The starting design is a nanobody that sits against a largely helical face of large ribosomal subunit protein uL29 from Saprospira, touching it with all three CDR loops.

Target sequence: MDKIKATSMTDEQLREALEQAETALHEMVYQHNVSALARPSDLKLARKNIARIKTELRARELKQLEEAGDLKRDRIRARRKKK

Starting design: QVQLVESGGGLVQVGGSLRLSCVVSGSISSAYIIGWYRQAPGKRREMVADIWNYFGTEYAGSVKGRFTISRDNAKKTSYLQMNNVKPEDTGVYYCRLYRKGNYWGQGTQVTVSS

Residues are numbered sequentially along each chain, not by an antibody scheme. All structures and binding effects described here are computed predictions, not measurements.

In CDR1, Ser30 hydrogen-bonds to target Glu16, Ala31 rests on target Glu19, and Ile33 lies against target Thr23 and Ala24. CDR2 lays the aromatic rings of Trp52, Tyr54 and Phe55 across the target's N-terminus and the neighbouring helix. In CDR3, Arg96 and Arg99 form salt bridges with target Glu27 and Glu19, respectively, and Tyr98 lies along the helix. Each design is compared with the parent sequence, meaning the best one so far.

When S29L/S30Q/Y54V is introduced into the starting design, predicted binding declines. Binder Tyr54 covers target Met9, Gln13, Glu16 and Ala17 and, like Ser30, hydrogen-bonds to Glu16, while Ser29 only grazes the target. Valine lacks tyrosine's reach and hydroxyl, a possible cause, but the variant has no reliable pose to confirm it.

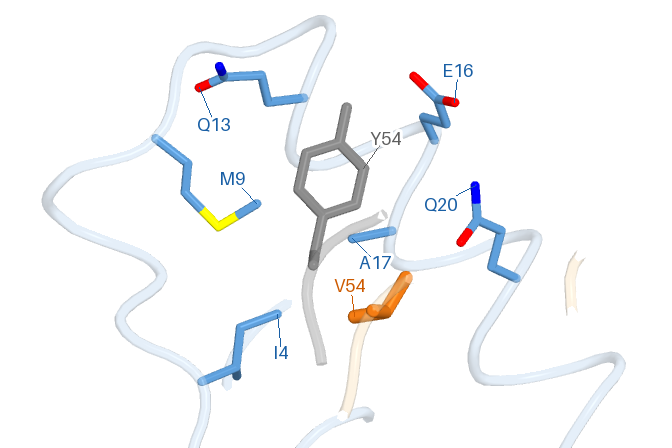
Y54V near target Met9, Gln13, Glu16 and Ala17, with the old side chain gray, the new one orange and target residues blue. Dashes in these pictures mark polar contacts in a single prediction; only those that persist from model to model count as bonds in the text.

Y54D/F55E/R99D on the binder: predicted binding is down against the parent sequence. Binder Phe55 normally nestles among target Met1, Ile4, Ala17, Gln20, Ala21 and Asn49. The new pose is uncertain, but the mutations would put charge into that mostly nonpolar pocket and bring acids toward target Glu16 and Glu19, all plausibly unfavorable.

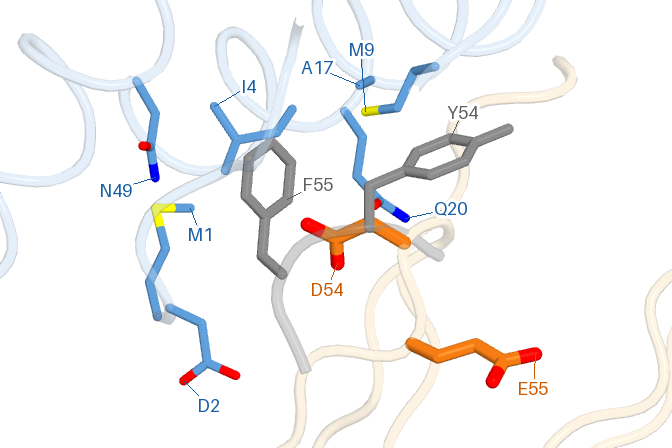
F55E and Y54D, laid onto the parent's pose, near target Met1, Ile4, Met9 and Ala17.

For K100Y, the prediction is essentially no change in binding. Binder Lys100 only brushes target Thr23, so there may be little to lose, and the tyrosine's contacts cannot be placed with confidence. The parent sequence stays.

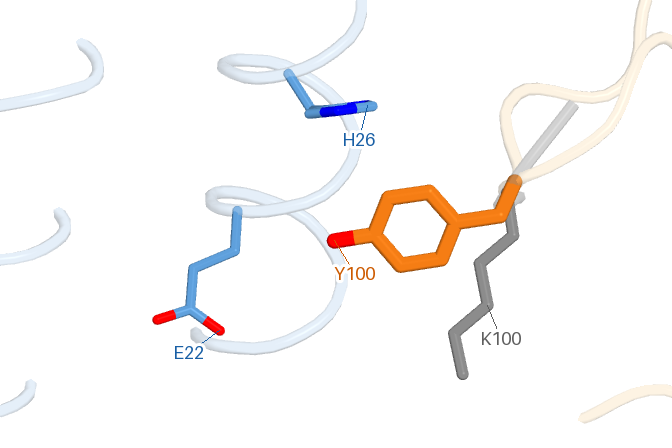
K100Y near target Glu22 and His26.

With W52L/Y54K/F55W, predicted binding falls. Binder Trp52 lies on target Met1, Gln20 and Ala24, and this design replaces it together with the other CDR2 rings. Leucine and lysine offer less flat surface, and tryptophan may crowd the Phe55 pocket. No dependable pose emerges to separate these effects.

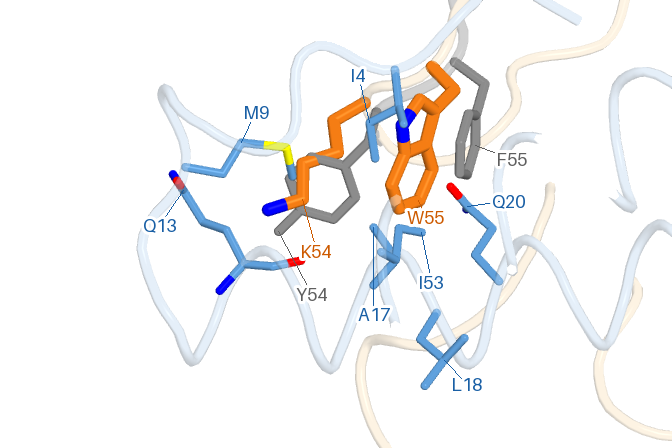
F55W and Y54K, laid onto the parent's pose, near target Ile4, Met9, Ala17 and Gln20.

S30Q/Y32R/Y54K leaves modelled binding below that of the parent sequence. Binder Tyr32 bonds to target Gln20 through backbone, while Ser30 and Tyr54 bond to target Glu16. Positive side chains might seem suited to this acidic helix, but they apparently do not make up for what is removed. How the variant sits is unresolved.

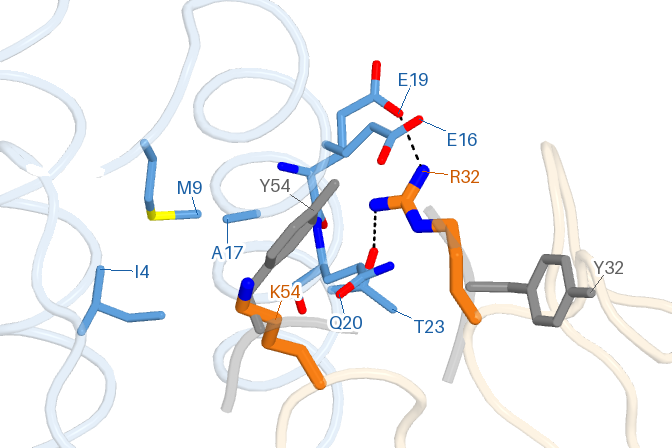
Y54K and Y32R near target Glu16, Glu19, Gln20 and Thr23.

The predicted effect of W52Y/Y54K/Y98F is a decrease in binding. Binder Tyr98 rests on target Thr23 and Glu27 and hydrogen-bonds to His26, which phenylalanine's side chain cannot do. The Tyr54 ring is also lost again, although without a trustworthy pose no single mutation can be blamed.

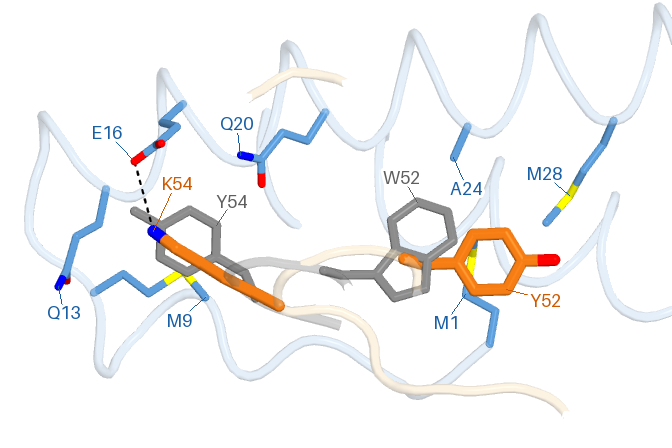
Y54K and W52Y near target Met1, Met9, Glu16 and Gln20.

When A31P/W52Y/K100R is introduced, predicted binding improves greatly. Where binder Ala31 touched only target Glu19, Pro31 fits against Glu16, Glu19 and Gln20. Binder Tyr52 keeps target Met1 and Gln20 but lets go of Ala24, and Arg100 just reaches Glu19. Binder Asn53 also gains packing and a further hydrogen bond with target Gln20. Proline may both fill space and stiffen CDR1, though the gain belongs to the mutations as a set. This design becomes the parent sequence.

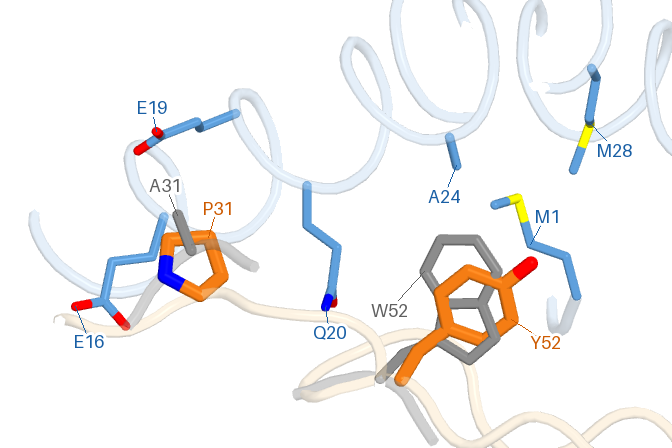
W52Y and A31P near target Met1, Glu16, Glu19 and Gln20.

P31S/Y98F/R99S on the binder: computed binding is down against the new parent. Ser31 touches target Glu16 and bonds to its backbone but no longer packs against Glu19 or Gln20. Binder Phe98 and Ser99 merely skim target Thr23, giving up the packing on Glu27 and the salt bridge to Glu19. The grip appears to loosen in both CDR1 and CDR3.

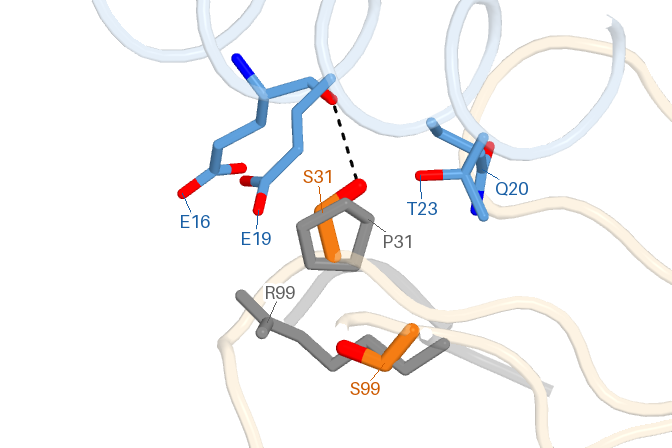
P31S and R99S near target Glu16, Glu19, Gln20 and Thr23.

For P31S alone, the predicted change is a decrease. Serine keeps contact with target Glu16 and makes a backbone hydrogen bond with Gln20, but covers less of the helix than proline. Binder Ile33 picks up target Thr23, while Tyr54 loses a backbone bond with Gln20. The proline ring seems to be worth more here than a small polar group.

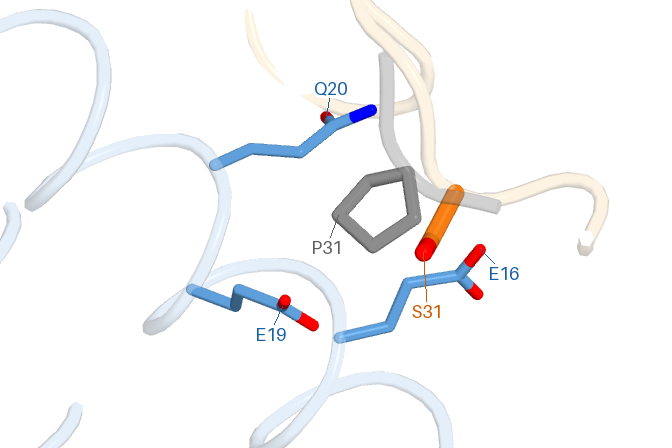
P31S near target Glu16, Glu19 and Gln20.

With P31Y, predicted binding weakens. The tyrosine finds no lasting contact with the target, and binder Ile33 comes away from target Ala24. Taken with the serine result, this suggests that position 31 depends on proline's compact shape or rigid backbone, which extra bulk does not replace.

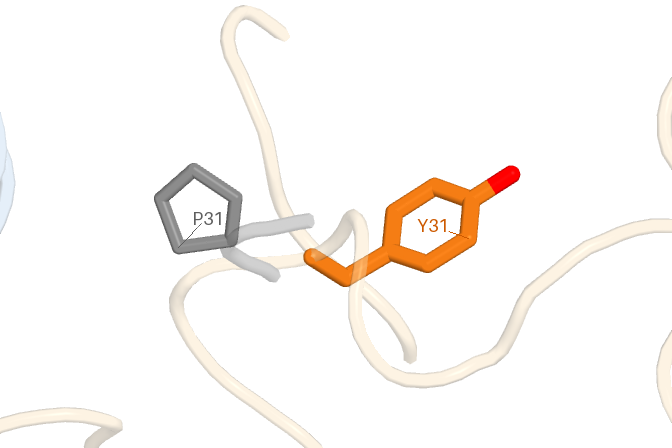
P31Y, with the parent binder laid onto the new pose and no target residue close enough to be drawn.

N53G/T57S/Y98F puts expected binding far below the parent sequence. Binder Asn53 packs and hydrogen-bonds against target Gln20, Thr57 scarcely meets target Met1, and Tyr98 covers target Thr23 and Glu27. Glycine removes the amide and may loosen CDR2, a reasonable suspect, but the variant cannot be positioned reliably.

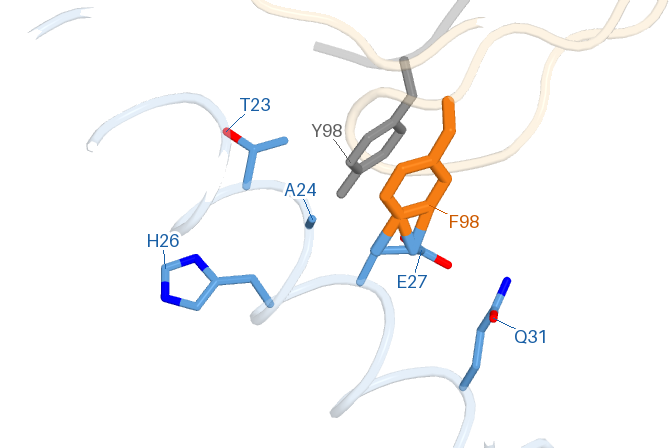
Y98F near target Thr23, His26 and Glu27.

The prediction for P31N/F55W/T57L is a large decrease in binding. The binder loses the proline that fits against target Glu16, Glu19 and Gln20, and a larger ring must enter the Phe55 pocket. Either could outweigh a change at the lightly engaged Thr57, though the model gives no clear pose.

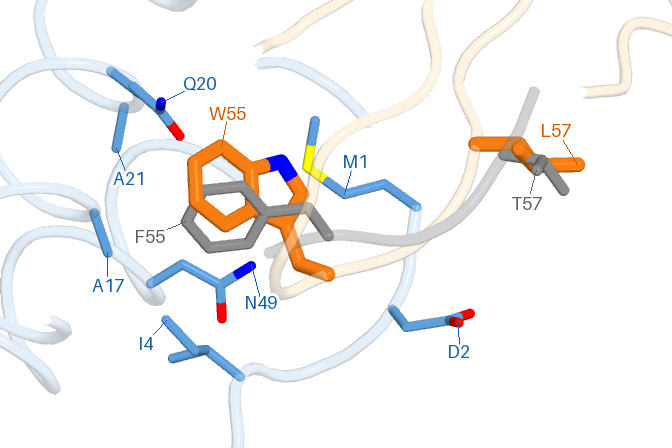
F55W and T57L near target Met1, Ile4, Ala17 and Ala21.

When Y54F/F55W/Y98W is introduced, predicted binding drops sharply. All three binder positions stay aromatic, but Phe54 lacks the hydroxyl for target Glu16 and both tryptophans need more room. The contacts are undetermined, yet aromatic character alone is evidently not enough.

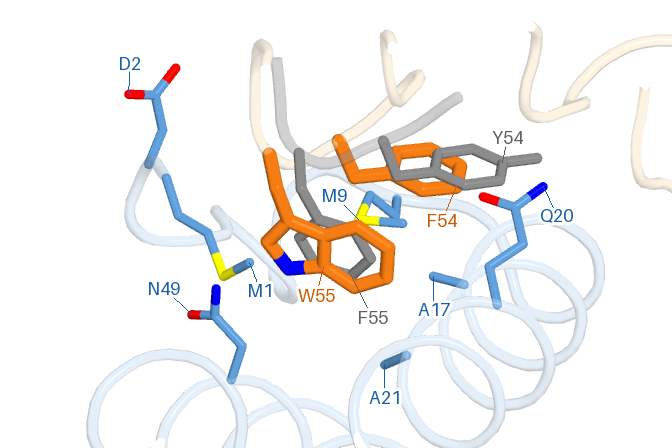
F55W and Y54F near target Met1, Met9, Ala17 and Gln20.

F55V on the binder: predicted binding is far down against the parent sequence, and no convincing pose remains. Valine is hydrophobic but probably too short to span the pocket from target Met1 and Ile4 to Ala21 and Asn49. The backbone hydrogen bond between binder Phe55 and target Asp2 may also rely on the ring being seated. This single mutation marks Phe55 as a likely anchor.

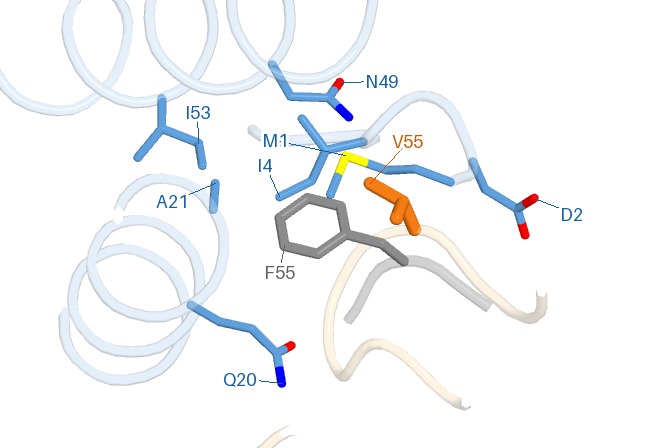
F55V, laid onto the parent's pose, near target Met1, Ile4, Ala21 and Asn49.

For P31A/Y32R/F55V, the computed change is a steep decrease, with the binder's placement uncertain. Besides shrinking the anchor, the design removes Pro31 and alters Tyr32, both of which meet target Gln20. F55V produces a large loss by itself, so little can be learned about the CDR1 mutations.

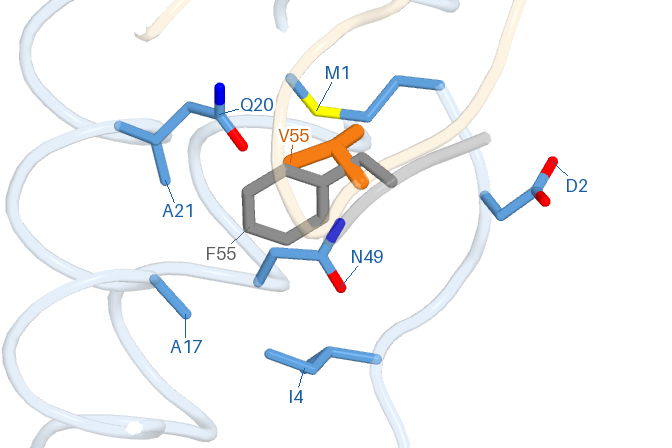
F55V, laid onto the parent's pose, near target Met1, Ile4, Ala17 and Ala21.

With N53Y, predicted binding declines steeply. Binder Tyr53 retains the backbone bond with target Gln20 but loses asparagine's other hydrogen bond and its packing there. Although binder Tyr54 now leans on Gln20, Pro31 loses Glu19 and Gln20, and Tyr32 loses its backbone bond. The small amide appears to let CDR1 and CDR2 close around this target residue together.

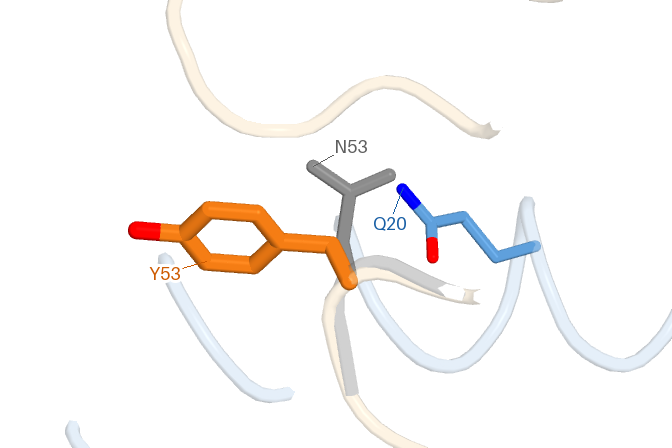
N53Y near target Gln20.

Y98L lifts modelled binding above the parent sequence. Leucine covers target Thr23 and Glu27 just as tyrosine does, while binder Arg99 gains a backbone hydrogen bond with Thr23 and Asn102 bonds to Glu27. The smaller side chain may allow CDR3 to settle closer to the helix. The mutation is carried forward.

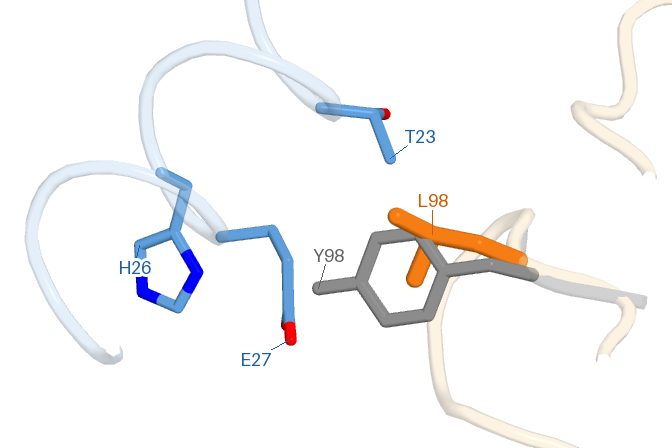
Y98L near target Thr23, His26 and Glu27.

The predicted effect of E58R/R99S/N102D is an increase in binding. In the parent, binder Glu58 bonds to the backbone of target Met1 and pairs with Arg39, but sits close to the like-charged Asp42. Arg58 instead forms a salt bridge with Asp42 and packs against it and Met28. Binder Ser99 and Asp102 make no persistent contacts, giving up the bonds to target Glu19, Thr23 and Glu27. Elsewhere, binder Ile33 gains target Thr23, Tyr52 regains Ala24, and Thr57 bonds to Met1 backbone to backbone. The charge reversal is a plausible source of the gain, though it is not tested alone. All three mutations are kept.

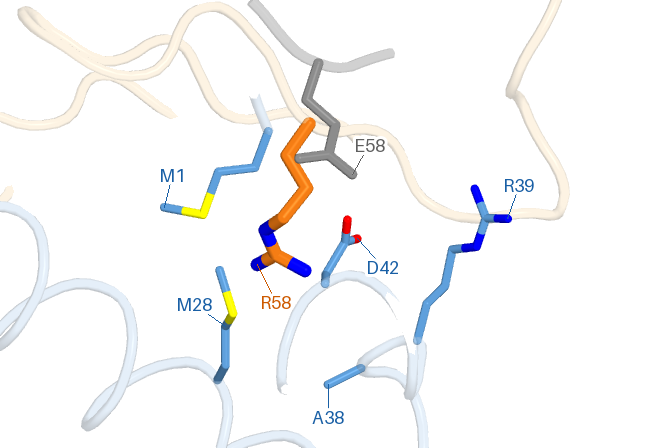
E58R near target Met1, Met28, Arg39 and Asp42.

The best design overall carries A31P/W52Y/E58R/Y98L/R99S/K100R/N102D. It is predicted to bind far better than the starting design, and its interface is modelled with confidence.

Final design: QVQLVESGGGLVQVGGSLRLSCVVSGSISSPYIIGWYRQAPGKRREMVADIYNYFGTRYAGSVKGRFTISRDNAKKTSYLQMNNVKPEDTGVYYCRLLSRGDYWGQGTQVTVSS

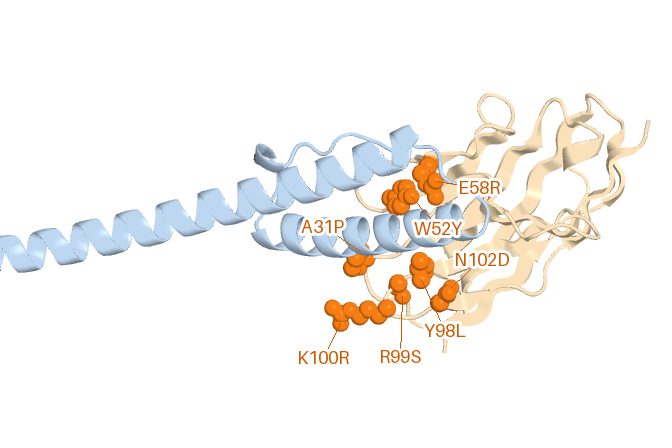
The whole final complex, with the target pale blue, the binder pale orange and side chains that differ from the start as orange spheres.

Against this target, the predictions favor a binder that fills the N-terminal pocket and closes around Gln20. The clearest preferences are phenylalanine at binder position 55, in the pocket lined by target Met1, Ile4, Ala17 and Ala21, asparagine at 53, bonded to target Gln20, and proline at 31, against the helix. Binder Tyr54 supplies both a ring and a bond to target Glu16. Every design replacing it fares worse, although always alongside other mutations.

Further along the helix, leucine is favored over tyrosine at binder position 98, and Ile33 and Tyr52 cover target Ala24. Around the edges, the best design sets arginines against the target's acids: Arg58 with Asp42, Arg96 with Glu27, and Arg100 with Glu19, the partner Arg99 once held.

The predictions argue against shrinking the side chain at 55 to valine, adding bulk at 53, and trading Pro31 for serine or tyrosine. On weaker evidence from combined mutations, they also disfavor tryptophan at 55 and charged side chains at 54 or 55.